Client: The target is a HEPN domain-containing protein from Larkinella, possibly just one domain of it: MFESIRSYFRLNRLAKAIYEAQQNQYPTFVQAAQACHKLIRKTRKDYSIVKHQQDEVYWVVRAKSAKALAQEGHTIL

The starting nanobody, numbered sequentially along its chain, is: QVQLVESGGALVQPGGSLRLSCAASGFTFPVALMRWYRQAPGKEREWVAGMLSEDGSTSYEDSVKGRFTISRDDARNTVYLQMNSLKPEDTAVYYCNVQSRGQYWGQGTQVTVSS

Backbone model:
Amino acid sequence: MFESIRSYFRLNRLAKAIYEAQQNQYPTFVQAAQACHKLIRKTRKDYSIVKHQQDEVYWVVRAKSAKALAQEGHTIL
Amino acid sequence: QVQLVESGGALVQPGGSLRLSCAASGFTFPVALMRWYRQAPGKEREWVAGMLSEDGSTSYEDSVKGRFTISRDDARNTVYLQMNSLKPEDTAVYYCNVQSRGQYWGQGTQVTVSS
């Protein structure tokens, strides 16, 4: 029972992280870095760059989302 | 090889000030984000402040705004965190972080705010 509840919340956080990542994906590190810096300037909040574990895809996401994606095997850059 | 070394952590009374330094050696990467994080005992590491190397734009976690200032000295390849009006809640190990192609972390410097 406790493990099922934890799995539900973990999967929910992951689903939100994937949705966020899909809204901010880039084919190169440089493009992701430029977008990340623009978001930080605009929002005054921290953002991270995450690289997909297999594909050449770079995501720009908030810290909670980056942590969730890293737990699934992606790399925080 | 990039190395980051923090210094300046100390024991200080509430209301005091400290300046932390993060000396970088190796290479300065283009398009970099410089950050300070902190980790209190039993808590997750949390973001404190950031600065874009490109234009010097800064950002702060809400609880430190107006008290902490991130800055840099390009000639010394060093990032600073000026901490004013320190509170017991600021007690933590403070880490320097650089994001470029990958992340680089320092070993941390202890800040203790206690009477």

Consultant: The structures and binding outcomes here are all computational predictions, with no measurements behind them.

Client: What happens when the nanobody's aspartate 55 goes to serine and serine 59 to glutamate?

Consultant: Predicted binding is far weaker, so the starting design remains the reference, the best so far. In its CDR2 loop, Asp55 forms a salt bridge with the target's Arg41, and Ser59 rests against the target's Arg44. The variant has no reliable binding pose. Removing the charge at 55 could be costly, but either mutation may be responsible.

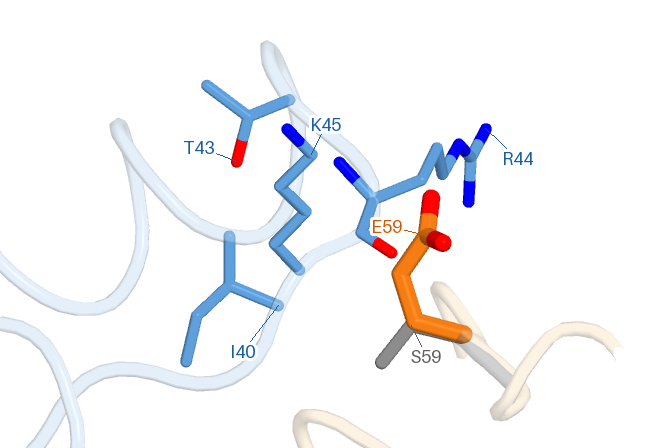
Serine 59 to glutamate, overlaid on the reference pose near target Ile40, Arg44 and Lys45, with the old side chain gray, the new one orange and target residues blue. The close-ups each come from a single predicted structure, whose polar contacts are dashed; the text counts only contacts that most of the models share.

Client: What about glycine 102 to serine, in CDR3?

Consultant: That is predicted to be very damaging. Gly102 only grazes the target's Leu77, yet with serine the nanobody cannot be placed with confidence. So slight a contact does not explain the loss.

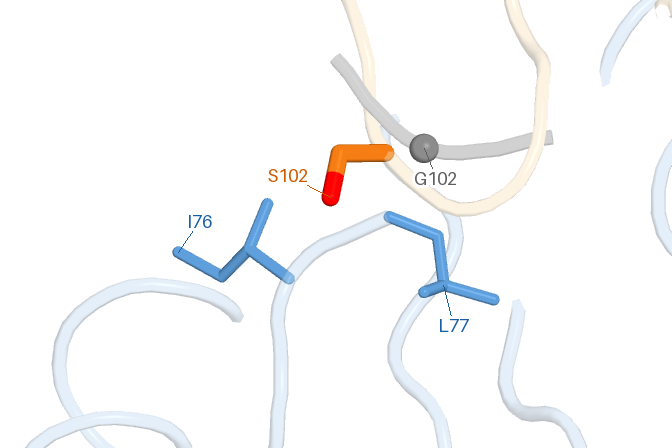
Glycine 102 to serine, with target Ile76 and Leu77.

Client: And leucine 33 to isoleucine, in CDR1?

Consultant: The variant is far inferior by the score. The nanobody's Leu33 packs against Ile40 on a target helix, whereas isoleucine yields no dependable complex. The two side chains have the same size and similar hydrophobicity, which suggests that exact shape matters here.

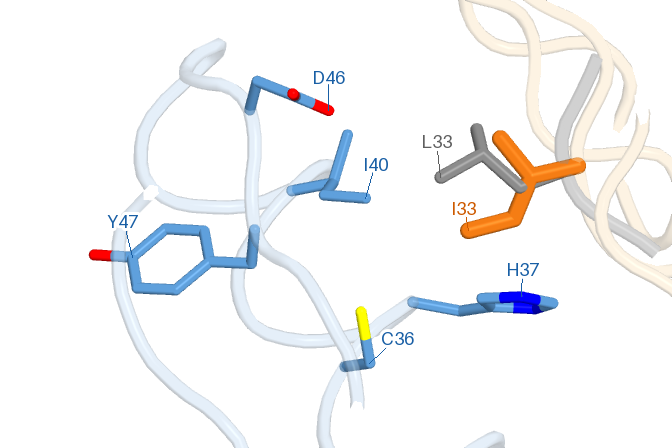
Leucine 33 to isoleucine, overlaid on the reference pose near target His37, Ile40 and Asp46.

Client: How does threonine 58 to serine fare?

Consultant: Predicted affinity decreases sharply. Thr58 in CDR2 makes a backbone hydrogen bond to the target's Arg44, and the variant's pose is uncertain. Serine has the same backbone and lacks only a methyl group, so that contact offers no clear explanation.

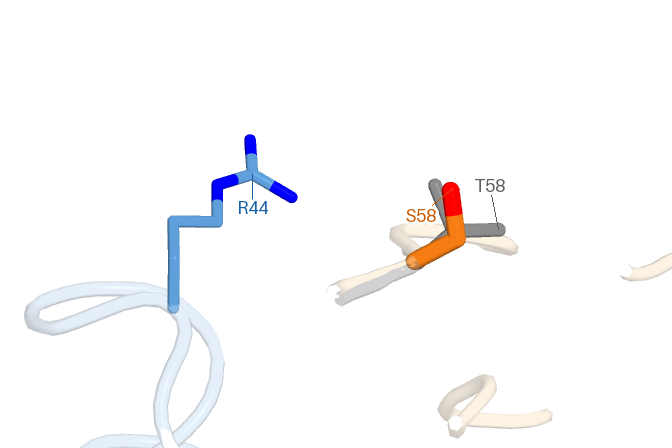
Threonine 58 to serine, overlaid on the reference pose beside target Arg44.

Client: Suppose threonine 58 goes to glutamate and serine 59 to lysine.

Consultant: This pair is predicted to bind much more weakly. Both original residues touch the target's Arg44, and no trustworthy arrangement emerges without them. Lysine might be repelled by the target's Arg44 and Lys45, though its effect cannot be separated from the glutamate's.

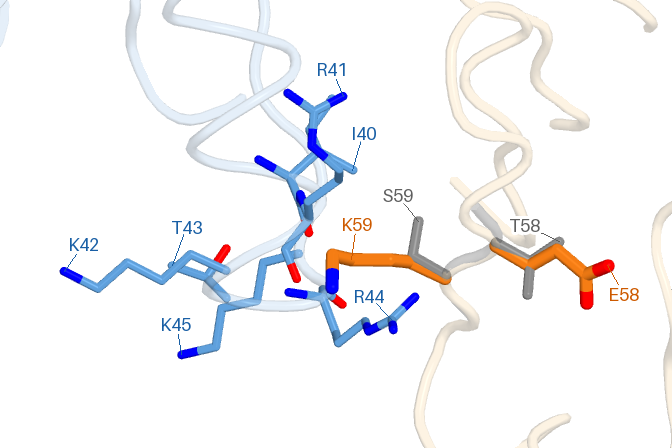
Threonine 58 to glutamate and serine 59 to lysine, overlaid on the reference pose near target Arg41, Arg44 and Lys45.

Client: What does serine 59 to tyrosine do?

Consultant: Predicted binding is stronger, and this becomes the reference. Where serine packs against the target's Arg44 alone, Tyr59 lies against Ile40, Arg44, Lys45 and Asp46, and hydrogen bonds to Asp46. Tyrosine plausibly suits this loop because its ring can cover the nonpolar stems of long charged side chains while its hydroxyl offers a polar partner. The pose shifts and the nanobody's Gln99 loses its hydrogen bond and packing with the target's Leu77, but the gain apparently outweighs that.

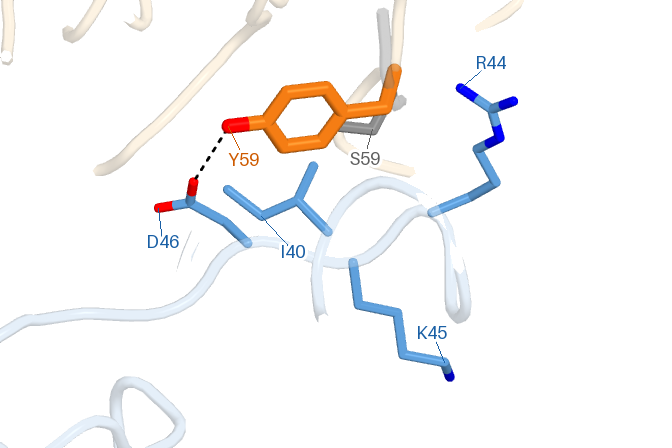
Serine 59 to tyrosine, with target Ile40, Arg44, Lys45 and Asp46.

Client: With Tyr59 in place, what about leucine 33 to glycine?

Consultant: The step is predicted to be severely damaging, and it leaves no credible pose. Glycine removes the whole side chain that meets the target's Ile40, probably leaving a hole where two hydrophobic surfaces fit together.

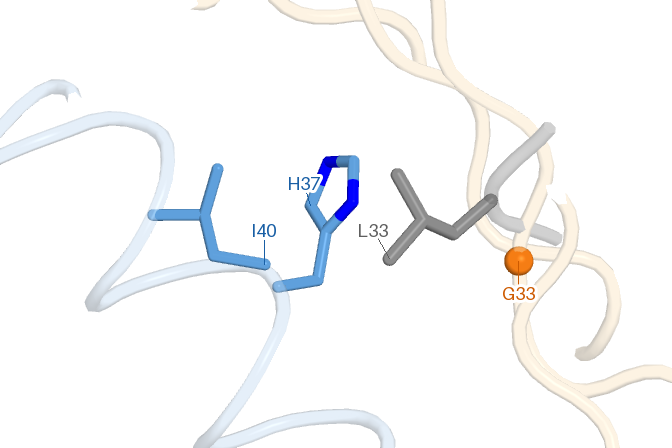
Leucine 33 to glycine, with target His37 and Ile40.

Client: And valine 31 to leucine, leucine 33 to proline and serine 57 to proline together?

Consultant: Predicted affinity falls steeply. In the reference, Val31 packs against the target's Ala33 and His37, Leu33 meets its Ile40, and Ser57 brushes its Arg41 and Arg44. The variant cannot be positioned reliably. Proline restricts the backbone and removes a hydrogen bond donor, so it may distort either loop, though losing Leu33 could be enough by itself.

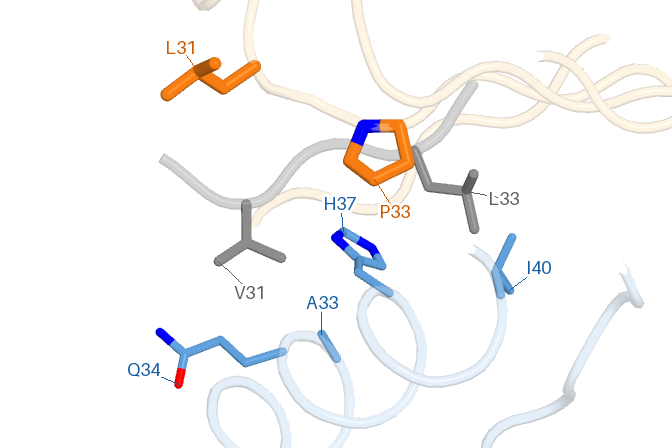
Valine 31 to leucine and leucine 33 to proline, overlaid on the reference pose near target Ala33, His37 and Ile40.

Client: What comes of alanine 32 to glycine?

Consultant: It is predicted to be tolerated, with about the same score, and the reference keeps alanine. Either residue at this CDR1 position makes only glancing contact with the target's His37, so the methyl group seems to contribute little.

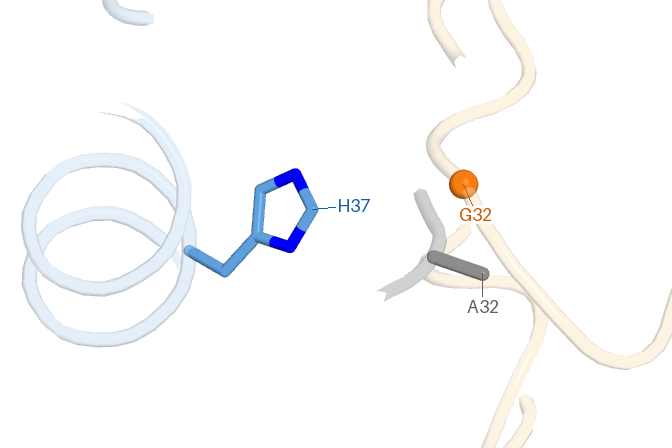
Alanine 32 to glycine, beside target His37.

Client: How about serine 57 to tyrosine with tyrosine 59 to methionine?

Consultant: That combination is far inferior by the score, with no convincing complex. Methionine lacks the ring and hydroxyl that Tyr59 offers the target's surface from Ile40 to Asp46. Meanwhile, a bulky ring replaces a serine that only skims the target's Arg41 and Arg44. Lost contacts, crowding or both could be the cause.

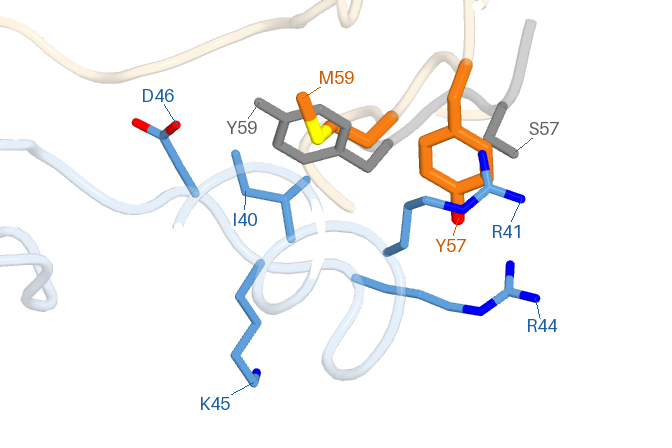
Serine 57 to tyrosine and tyrosine 59 to methionine, with target Ile40, Arg41, Arg44 and Asp46.

Client: What if glutamine 103 goes to asparagine?

Consultant: The nanobody is predicted to bind more weakly. Gln103 in CDR3 packs against the target's Leu77 and hydrogen bonds to its backbone. Asparagine keeps the packing but loses the bond, probably because the same amide sits on a chain one carbon shorter.

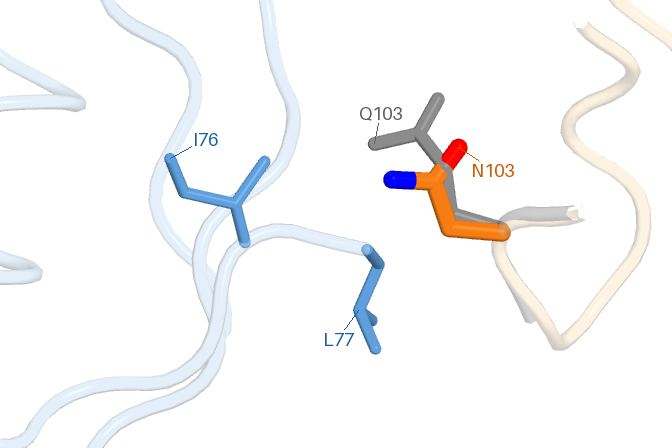
Glutamine 103 to asparagine, with the reference overlaid on the new pose near target Ile76 and Leu77.

Client: And leucine 33 to threonine?

Consultant: Predicted binding is weaker. Leucine's packing against the target's Ile40 gives way to faint contact with His37 and Ile40, as might be expected of a shorter, more polar residue. The nanobody gains hydrogen bonds from the Ala32 backbone to the target's His37 and from Gln99 to the target's Leu77 backbone, but they apparently do not compensate. The contacts leave open why threonine retains a pose when isoleucine does not.

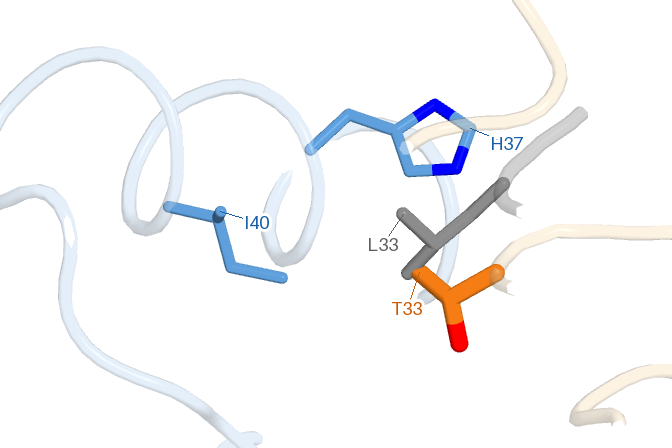
Leucine 33 to threonine, with target His37 and Ile40.

Client: What is the outcome of leucine 52 to tryptophan?

Consultant: Predicted affinity decreases greatly. Leu52 in CDR2 lies against His37 and Arg41, a turn apart on the target helix. With tryptophan the placement becomes unreliable, suggesting that its broad, rigid rings do not fit there.

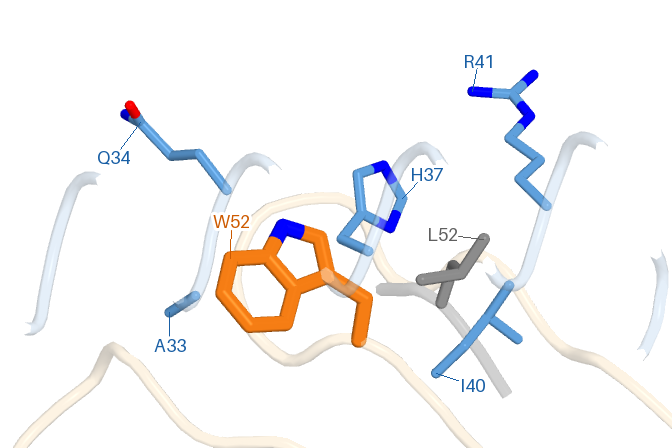
Leucine 52 to tryptophan, with target His37, Ile40 and Arg41.

Client: What about leucine 52 to glutamate and tyrosine 59 to arginine?

Consultant: Together they are predicted to be highly damaging, and no pose is well supported. Glutamate could in principle pair with the target's Arg41, and arginine with its Asp46. However, the step sacrifices leucine's hydrophobic packing and tyrosine's broad contact, and puts a positive charge near the target's Arg44 and Lys45. Which matters most is unresolved.

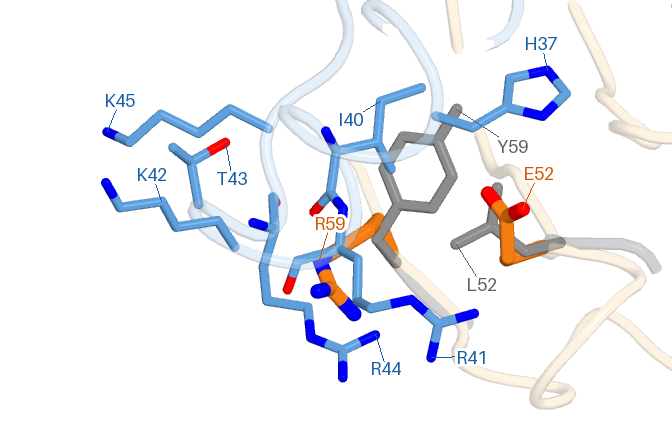
Leucine 52 to glutamate and tyrosine 59 to arginine, overlaid on the reference pose near target His37, Arg41, Arg44 and Lys45.

Client: How do leucine 52 to isoleucine and glycine 102 to tyrosine fare?

Consultant: This variant is superior by the score, and both mutations enter the reference. Ile52 keeps leucine's contacts with the target's His37 and Arg41 and adds Ile40. Gly102 just touches the target's Phe29, while Tyr102 makes no consistent contact. The nanobody's Arg35, already salt-bridged to the target's Asp46, now packs against it too. A closer fit at 52 is a reasonable guess, but an indirect effect of Tyr102 cannot be excluded.

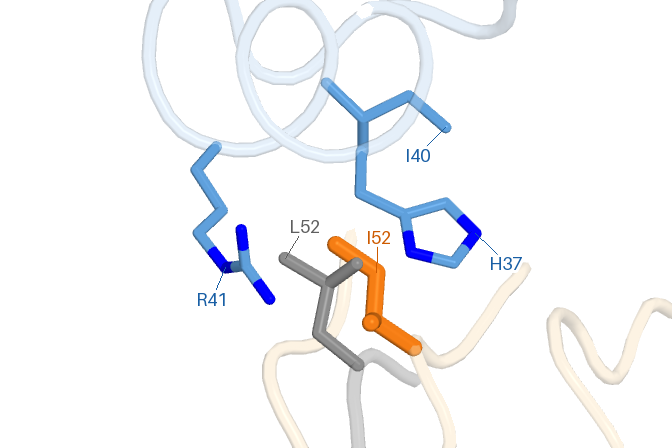
Leucine 52 to isoleucine, with target His37, Ile40 and Arg41.

Client: From there, what about arginine 35 to methionine and tyrosine 59 to leucine?

Consultant: Predicted binding is much weaker, with no dependable pose. Arg35 in CDR1 packs against the target's Asp46, forms a salt bridge with it and hydrogen bonds to the target's Tyr47 backbone. Tyr59 also hydrogen bonds to Asp46. Two nonpolar replacements deprive that aspartate of both partners, a likely cost, although neither mutation is tested alone.

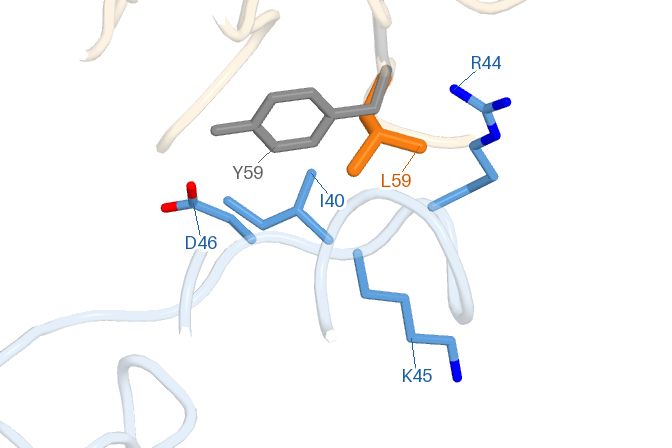
Tyrosine 59 to leucine, overlaid on the reference pose near target Ile40, Arg44, Lys45 and Asp46.

Client: What happens with glutamine 99 to methionine, tyrosine 102 to serine and glutamine 103 to arginine?

Consultant: The step is predicted to be advantageous, and all three CDR3 mutations carry forward. Gln99 scarcely reaches the target's Leu77, whereas Met99 packs against Ser48, Ile49 and Leu77. Arg103 gives up glutamine's hydrogen bond but packs against the target's Ile76 as well as Leu77. Long, flexible side chains plausibly suit this largely hydrophobic patch, though no single mutation can take the credit. Elsewhere, the nanobody's Ala32 backbone gains a hydrogen bond to the target's His37, and Arg35 loses its extra packing.

Ser102 lightly touches the target's Leu77, where tyrosine has no lasting contact. The same serine is predicted to be very damaging in the starting design, so its effect seems to depend on context.

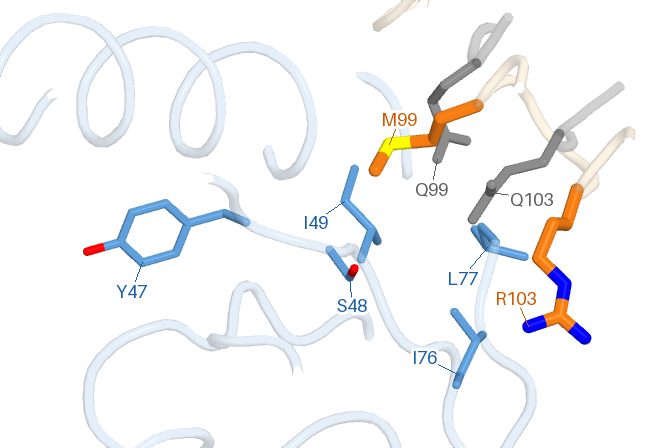
Glutamine 99 to methionine and glutamine 103 to arginine, with target Ser48, Ile49, Ile76 and Leu77.

Client: And isoleucine 52 to phenylalanine with methionine 99 to valine?

Consultant: Predicted affinity decreases markedly, and the reference stands. Phe52 keeps the target's His37 and Ile40 but loses Arg41. The shorter Val99 packs against the target's Phe29 and Leu77, abandoning Ser48 and Ile49. The pose shifts, costing the nanobody its Ala32 hydrogen bond, its Leu33 packing and the salt bridge from Glu54 to the target's Arg41. Its Ser57 gains a hydrogen bond to the target's His37, but its Lys65 comes near the target's like-charged Arg44. Excess bulk at 52 would agree with the tryptophan result, though valine may contribute too.

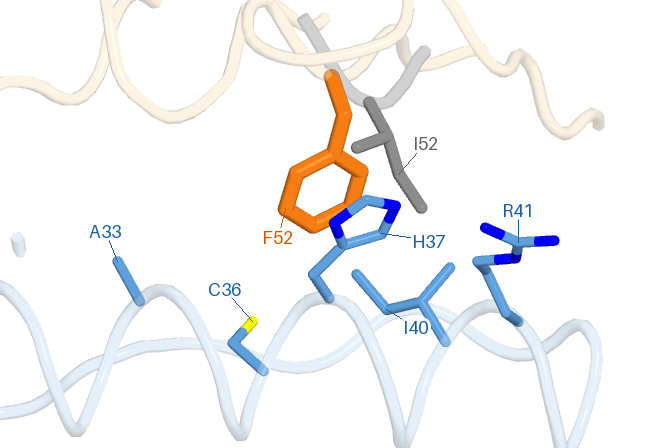
Isoleucine 52 to phenylalanine, with target His37, Ile40 and Arg41.

Client: Which design is best overall?

Consultant: It is the one with Ile52, Tyr59, Met99, Ser102 and Arg103, which is far superior to the start by the score and has a confidently predicted interface: QVQLVESGGALVQPGGSLRLSCAASGFTFPVALMRWYRQAPGKEREWVAGMISEDGSTYYEDSVKGRFTISRDDARNTVYLQMNSLKPEDTAVYYCNVMSRSRYWGQGTQVTVSS

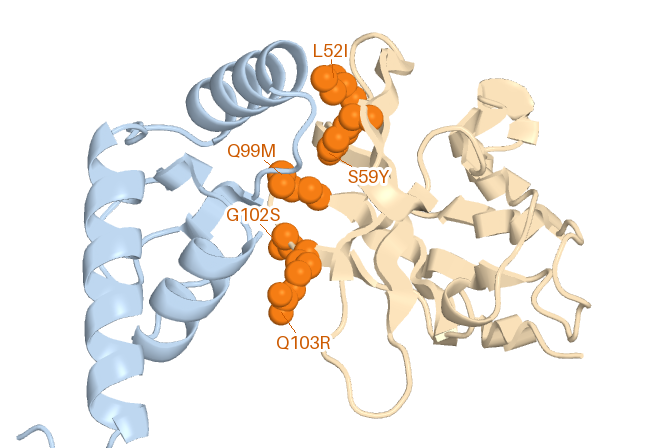
The whole final complex, with the target pale blue, the nanobody pale orange and the side chains that differ from the start as orange spheres.

Client: So what does this target want from a binder?

Consultant: Against the target helix bearing His37, Ile40 and Arg41, the predictions favor medium-sized aliphatic side chains: leucine at nanobody position 33 and isoleucine at 52. At 59 they favor tyrosine, which covers the target loop from Arg44 to Asp46 and is the one gain traced to a single mutation. In CDR3, the favored design has long side chains, with Met99 reaching the target's Ser48, Ile49 and Leu77, Arg103 against its Ile76 and Leu77, and Arg101 against its Phe29.

Complementary charges accompany that packing. The nanobody's Arg35 pairs with the target's Asp46, which framework Trp47 also contacts. Its Glu54 and Asp55 pair with the target's Arg41, and framework Glu44 with the target's Lys67, though none of these is tested alone.

The predictions argue against replacing the nanobody's Leu33 or Thr58, even conservatively, against large rings at 52 and against shortening the side chain at 103. With less certainty, since the mutations come in groups, they also disfavor charge at 52 or 59, prolines at 33 and 57, and removing the polar partners of the target's Arg41 and Asp46.